A glutamate on a loop of the target, a CBS domain protein from Cocleimonas, holds out its negative charge to the framework of a nanobody. From there the site runs across more loops and a short strand to the face of a helix. All structures and binding effects here are predictions from computer models, not measurements.

The target sequence is: MKTINQILDVKGNQVYVTTPETCVIDAVKEMAKMKCGALIVLQESDIVGVITEQDFTRRVLLNDLDTNKTKVGEVMSSEVAVIEPQKTVSEGMAIMTDKRIRHLPVIDSNNDLIGIISIGDLVKEVIAEQETIIGQLEQYIHS

The starting nanobody, numbered sequentially rather than by an antibody scheme, is: QVQLVESGGGLVQPGRSLRLSCAASGYTISNRAIAWYRQAPGKQRELVASIFPSGYTNYADSVKGRFTISRDNGKNTVYLQMNSLKPEDTAVYYCNVMGTNYWGQGTQVTVSS

Folding the sequences together gives this model.
């Protein structure tokens, strides 16, 4: 099973971040411009939350909050789990399932944020690995 | 070796301007959010301004309209233009690659008559 670091090598190391003091409309504009569905919320060097497009819809729009005055820190998901790059895809999926979260910031041994992994990234890798195993078995059977 | 080197600080009179620079070496900052922080003696470090890979910028309320953060990716450098300086802007100013332990050593800004 591949490691999180191997997925980041293919996916890229772009880190999508914001701050608790950013207005939610500006956070959504950032997601749109960077074509991502989530931002990691940072206060200094600390990860303090994650905000997603779903958070914007459910916590801002459905509650009729003013998007120009509401801050990310007011509506973000503050229960954050992280993962180290040497962990496996299975370990990442287990954390996401246990915590009921869809994104994991990746933190290296120096406590530096080096990337973000989504449930979709992990599922894509599982599917690709299964296709490889099936192809190897088919080749073995037909030899 | 990753280094962030701040420069441009000094002693100035109220109402004057300074331009701080944060030059990065050993690390490409174009795809990262970069922040300026400041810390006055006896106070907690506070976020002053940030710039994001998209070009979006954010400012503390106390500096809005007076400070401008900008980035020159060709020089791997971030700037903080500080206009209309006040005594309460006196602090050590640090730059940081957000989400990392990459910090500069700081540059002193003193605003005094």
């Amino acid at each position: 099973m591949k490691t999180i670091n191997q997925i980041l090598d293919v996916k890229g190391n772009q880190v999508y971040v914001t701050t608790p003091e950013t207005c939610v409309i500006d956070a959504v504009k950032e997601m749109a411009k960077m074509k991502c569905g989530a931002l990691i919320v940072l206060q200094e060097s600390d990860i303090v939350g994650v905000i997603t497009e779903q958070d914007f819809t459910r916590r801002v729009l459905l509650n009729d909050l003013d998007t120009n005055k509401t801050k990310v820190g007011e509506v973000m998901s503050s229960e954050v789990a992280v993962i180290e790059p040497q962990k496996t895809v299975s370990e990442g999926m287990a954390i996401m399932t246990d915590k009921r979260i869809r994104h994991l910031p990746v933190i290296d041994s120096n406590n530096d944020l080096i990337g973000i992994i989504s449930i979709g990234d992990l599922v894509k890798e599982v599917i690709a690995e299964q296709e490889t195993i099936i192809g190897q078995l088919e080749q073995y059977i037909h030899s | 070796q990753v280094q962030l080197v701040e420069s441009g600080g000094g002693l100035v009179q109220p109402g004057r301007s300074l331009r701080l620079s944060c030059a990065a070496s050993g690390y490409t900052i174009s795809n990262r959010a970069i922040a300026w922080y400041r810390q006055a003696p006896g106070k907690q470090r506070e976020l002053v301004a940030s710039i994001f890979p998209s070009g979006y910028t954010n400012y503390a309320d106390s500096v809005k309209g007076r400070f401008t953060i900008s980035r020159d990716n060709g020089k791997n450098t971030v700037y903080l233009q500080m206009n209309s300086l006040k005594p309460e802007d006196t602090a050590v100013y640090y730059c940081n690659v957000m989400g990392t332990n990459y910090w500069g050593q700081g540059t002193q800004v003193t605003v005094s008559s």

That glutamate, Glu44, meets the binder's Tyr37 and Arg45. The binder's CDR1 lies by target Gln14 and Val15, its CDR2 reaches the helix at Glu30 and Lys33, and its CDR3 touches Leu42, Ser45, Asp112 and Leu113. Each variant is built on the running best and compared with it.

## Positions 56 and 99

Do Y56H and G99I bring a gain, a loss or no change? A predicted loss.

The binder's Tyr56, in CDR2, rests on target Thr22 and hydrogen-bonds to Asp26, while Gly99 in CDR3 bonds backbone to backbone with target Leu113. Bulky isoleucine might disturb that close approach, but the variant has no reliable pose to confirm it.

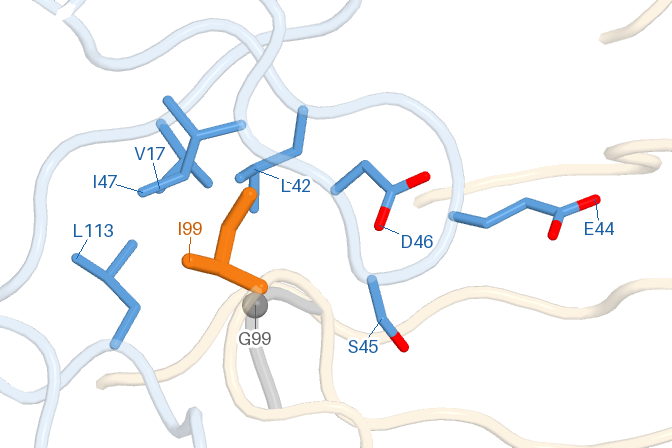
G99I is overlaid on the earlier pose near target Leu42 and Leu113, with the old residue gray, the new one orange and the target's residues blue. Each close-up shows one of several predicted models, with close polar atoms joined by dashes; the text goes by what most predictions agree on, which may be fewer bonds.

## Positions 52 and 58

Would F52T and N58Y tighten or loosen the grip on the target? Loosen it, the model predicts.

In CDR2, Phe52 covers target Val17 and Thr18, and Asn58 hydrogen-bonds to target Thr19 and Thr22. Threonine offers less nonpolar surface and tyrosine overshoots asparagine's reach, so either could contribute. The new pose is uncertain.

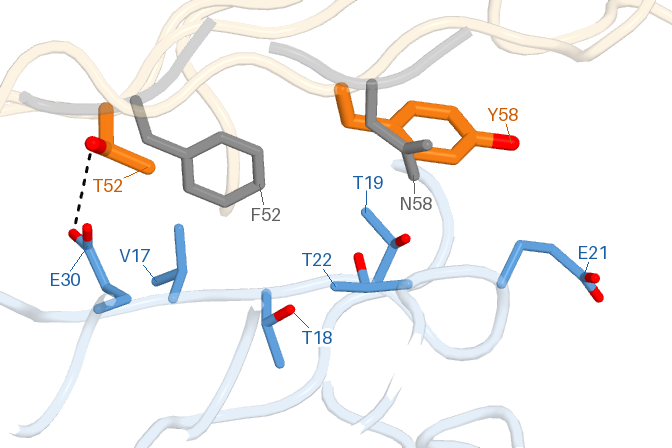
F52T and N58Y are shown with target Val17, Thr18, Thr19 and Thr22.

## Positions 53 and 56

Should we worry that P53L and Y56S might wreck binding? No, they are predicted to enhance it greatly.

Pro53 in CDR2 only grazes the target, whereas Leu53 settles against its Gln14, Tyr16 and Met34. Ser56 gives up the tyrosine's contacts with target Thr22 and Asp26. Binder Ser54 shifts its backbone hydrogen bond from Lys33 to Glu30, and binder Asn31 and Tyr102 gain bonds to Asn13 and Asp112. Leucine filling a largely nonpolar patch is a plausible cause, though serine's share is unknown. Both changes are carried forward.

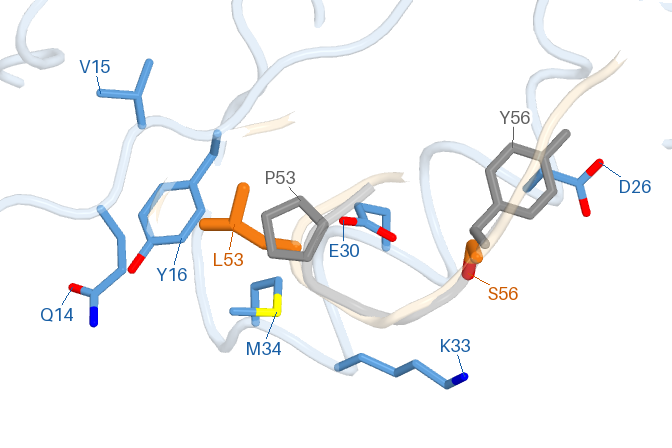
P53L and Y56S are shown with target Gln14, Tyr16, Asp26, Glu30 and Met34.

## Positions 58 and 98

Is the variant with N58H and M98I an improvement over the running best? No, it is predicted to be a large step backward.

Binder Asn58 now only brushes target Thr19 and Thr22, while Met98 in CDR3 leans on target Leu42. Branched isoleucine may lack methionine's flexible reach, but without a dependable pose, histidine cannot be cleared.

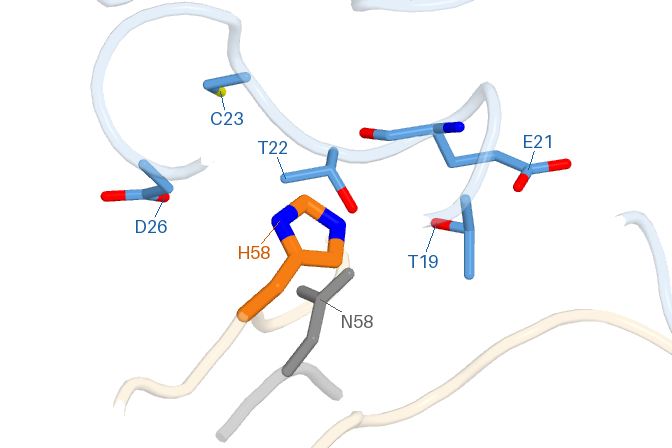
N58H is shown beside target Thr19, Glu21 and Thr22.

## Positions 32 and 102

Would R32Y and Y102N be a gain or a loss? Neither, as predicted binding stays about level.

Tyr32 in CDR1 keeps the arginine's contact with target Val15 but not its hydrogen bond to the Leu113 backbone. Asn102 in CDR3 lets go of the bond to target Asp112, and binder Asn31 loses its bond to Asn13. Binder Leu53 gains contact with Val15. Those bonds may be dispensable, or offset by packing. The running best stays.

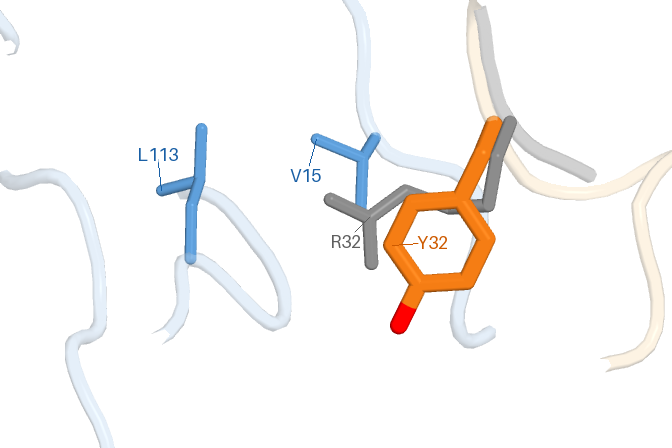
R32Y is shown with target Val15 and Leu113.

## Positions 54 and 58

Gain, loss or no change from S54Y and N58Y? The prediction is a loss.

Binder Ser54 holds target Glu30 through both side chain and backbone, and touches Lys33 and Met34. Tyr54 keeps only Met34. Binder Tyr58 reaches target Glu21, and Asn31 again loses its bond to Asn13. New ring contacts seem poor compensation for the hold on Glu30.

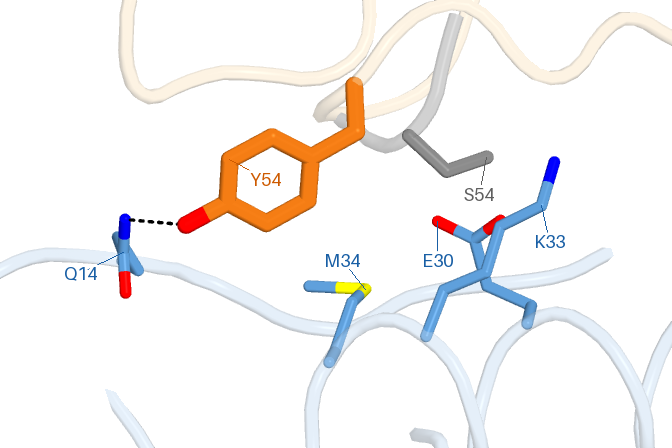
S54Y is shown with target Glu30, Lys33 and Met34.

## Positions 54 and 58 again

Would S54G and N58E tighten or loosen the grip? They are expected to loosen it sharply.

Glycine removes the binder hydroxyl that bonds to target Glu30, and Glu58 brings negative charge near target Glu21. Both are plausible costs, though no trustworthy pose emerges.

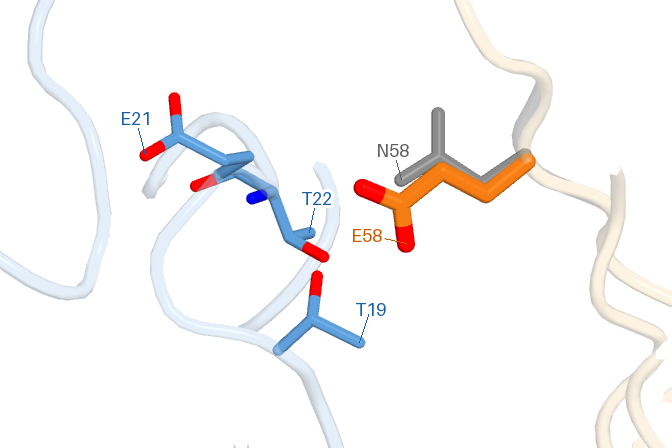
N58E is overlaid on the earlier pose beside target Thr19, Glu21 and Thr22.

## Positions 32 and 54

Is there reason to fear R32Y and S54T? Yes, binding is predicted to worsen.

Binder Tyr32 again touches target Val15 without bonding to Leu113, and Asn31 loses its bond to Asn13. Thr54 keeps the side-chain bond to target Glu30 but loses the backbone one. Since R32Y also appears in a neutral variant, suspicion falls on threonine's extra methyl, although neither change is tested alone.

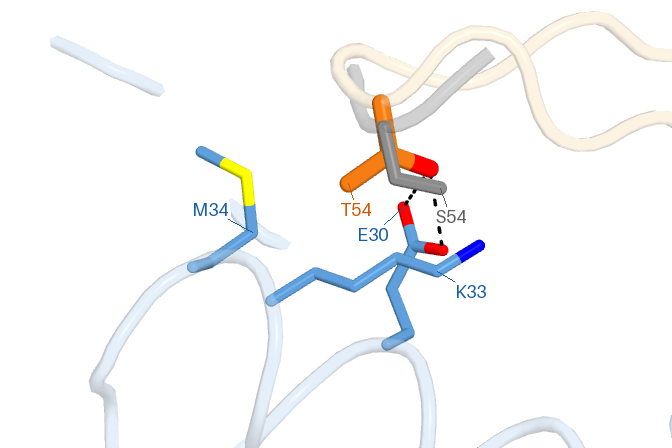
S54T is shown against target Glu30, Lys33 and Met34.

## Positions 52 and 54

Do F52G and S54I improve on the running best? No, they are a major step backward in predicted binding.

Glycine strips away the binder's ring on target Val17, and isoleucine cannot offer target Glu30 a hydroxyl. The model finds no convincing pose, perhaps because CDR2 loses two supports together.

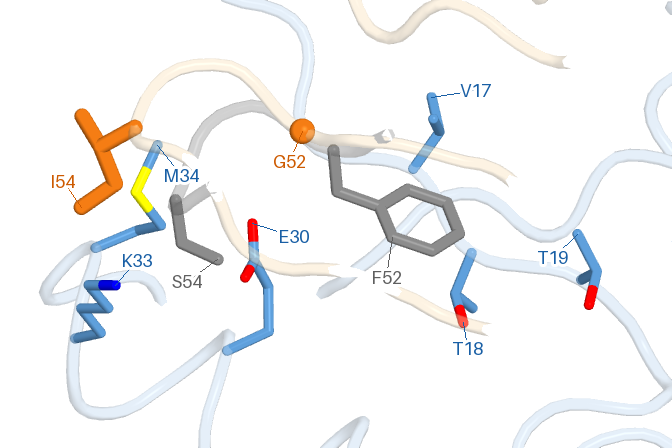
S54I and F52G are shown with target Val17, Thr18, Glu30 and Lys33.

## Positions 32 and 52

Would R32W and F52W be a gain or a loss? A heavy predicted loss.

Binder Arg32 and Phe52 lie against target Val15 and Val17, respectively. Tryptophan suits nonpolar surfaces in principle, but its double ring may be too large at either spot. The variant's placement is unresolved.

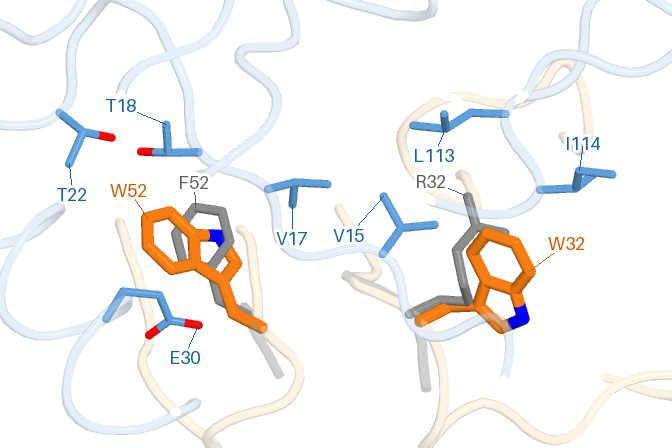
F52W and R32W are shown with target Val15, Val17 and Leu113.

## Positions 52 and 53

Do F52K and L53M mean gain, loss or no change? A large loss, by the model's estimate.

Lysine puts a charge where the binder's ring meets target Val17, and methionine reshapes the side chain facing target Tyr16 and Met34. The charge looks the harsher change, but no firm pose separates them.

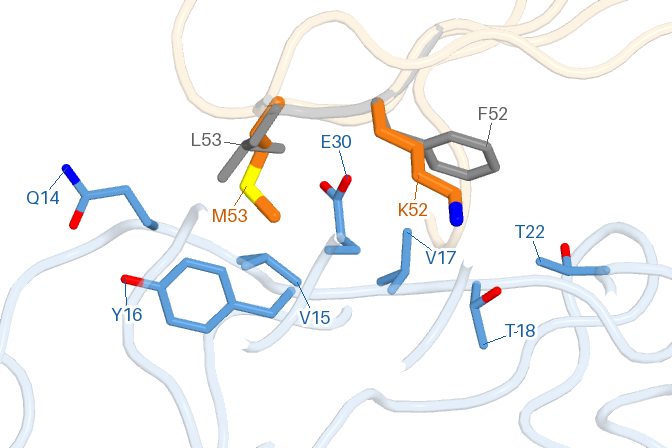
L53M and F52K are overlaid on the earlier pose near target Gln14, Tyr16 and Val17.

## Positions 32 and 54 again

Would R32K and S54R tighten or loosen the hold? Loosen it considerably, in the prediction.

Binder Lys32 retains the charge but lacks the guanidinium group that can reach the target's Leu113 backbone. Arg54 might seem a partner for target Glu30, yet it is much longer than serine and would neighbor positive Lys33. No credible pose tests these ideas.

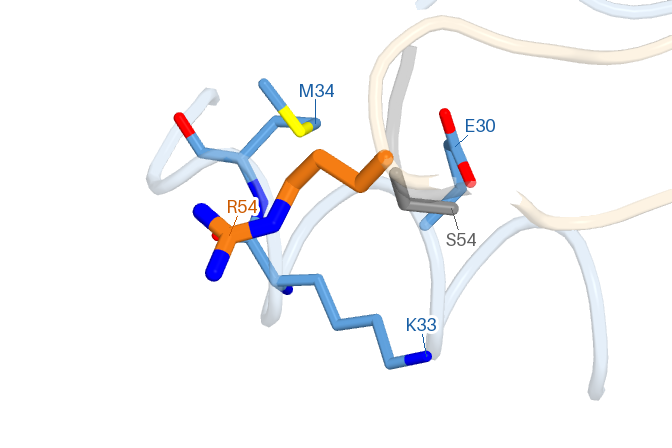
S54R is overlaid on the earlier pose beside target Glu30, Lys33 and Met34.

## Positions 31 and 98

Could N31G and M98I damage binding? Yes, it is predicted to become far worse.

Asn31 in CDR1 bonds to target Asn13, touches Gln14 and pairs backbones with Val15. Glycine removes its side chain and may loosen the loop, while isoleucine again replaces the binder's methionine on target Leu42. With the pose unsettled, either could be responsible.

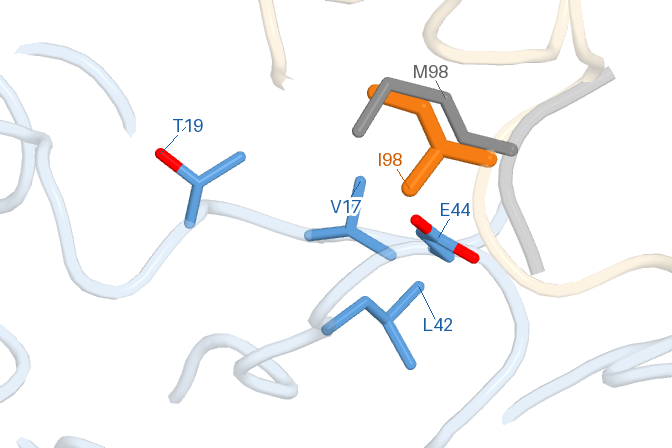
M98I is shown with target Val17, Thr19 and Leu42.

## Positions 31 and 54

Is the N31T and S54R variant an improvement? No, its predicted binding falls far behind.

Binder Thr31 lacks the amide that meets target Asn13, and Arg54 again displaces the small partner of target Glu30. There is no reliable pose, but two large losses with Arg54 suggest that opposite charge alone is insufficient.

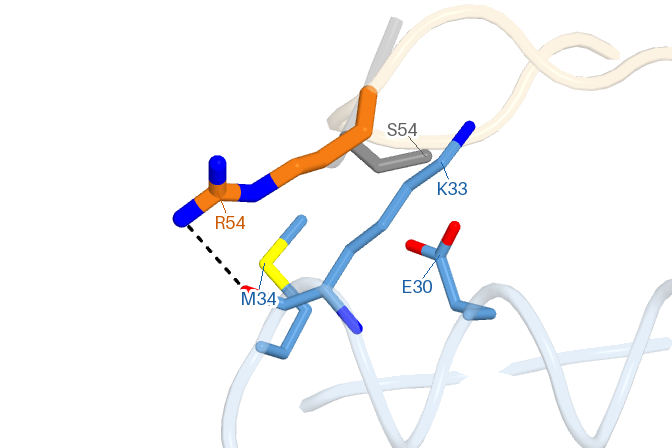
S54R is shown with target Glu30, Lys33 and Met34.

## Positions 33 and 101

Would A33I and N101I be a gain or a loss? A steep loss is predicted.

Ala33 in CDR1 skims target Val17, and Asn101 in CDR3 bonds through its backbone to target Asp112. Isoleucine could crowd the first spot or distort the second. These contacts leave the drop unexplained, and the new pose is doubtful.

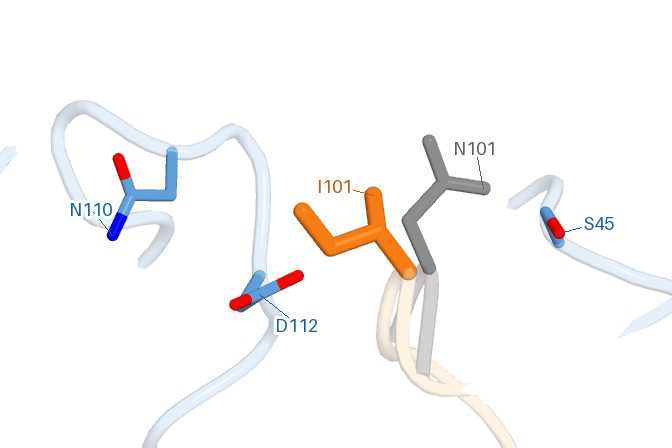
N101I is overlaid on the earlier pose near target Ser45, Asn110 and Asp112.

## Positions 34 and 99

Gain, loss or no change from I34L and G99D? A predicted gain.

Binder residue 34, in CDR1, has no consistent target contact before or after. Asp99 trades glycine's backbone bond with target Leu113 for contact with Val15. Binder Arg45, Leu47 and Met98 gain packing on target Glu44, Glu21 and Thr19, respectively, while Asn31 and Arg32 lose some of their contacts. Aspartate is no obvious match for valine, so the benefit may come from the nanobody settling differently. Both changes are carried forward.

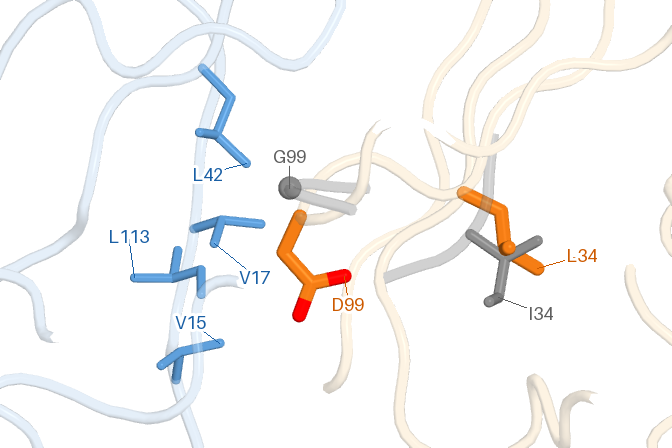
G99D and I34L are shown with target Val15, Val17, Leu42 and Leu113.

## What the predictions favor

The best design overall combines I34L, P53L, Y56S and G99D. Its predicted binding is far better than the start's, with moderate confidence in the interface.

Its sequence is: QVQLVESGGGLVQPGRSLRLSCAASGYTISNRALAWYRQAPGKQRELVASIFLSGSTNYADSVKGRFTISRDNGKNTVYLQMNSLKPEDTAVYYCNVMDTNYWGQGTQVTVSS

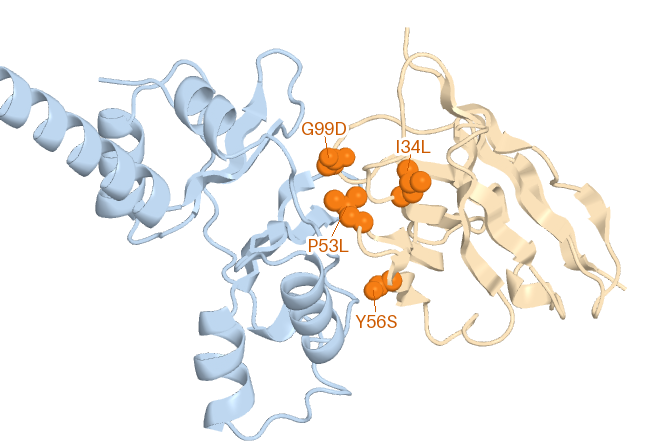
The whole final complex shows the target in pale blue and the binder in pale orange, with side chains that differ from the start as orange spheres.

The predictions favor a CDR2 with phenylalanine at 52 over target Thr18 and Thr19, leucine at 53 against Tyr16 and Met34, and serine at 54 bonding to Glu30. Serine at 56, adopted together with the leucine, ends up bonding to target Lys33. In CDR3 they favor flexible Met98 on target Leu42 and Asp99 beside Val15, the latter tested only with Leu34. Binder Tyr37, Arg45 and Trp103 hold target Glu44 and Ser45, though they are never varied.

The predictions argue against replacing the binder's Phe52, Ser54 or Met98, and more tentatively Asn31 or Asn58, while Arg32 and Tyr102 show some tolerance. Because the changes all come in pairs, each preference is an inference, but the pattern favors snug nonpolar packing beside a small hydrogen-bond donor at the target's helix, and avoiding bulk or charge in that donor's place.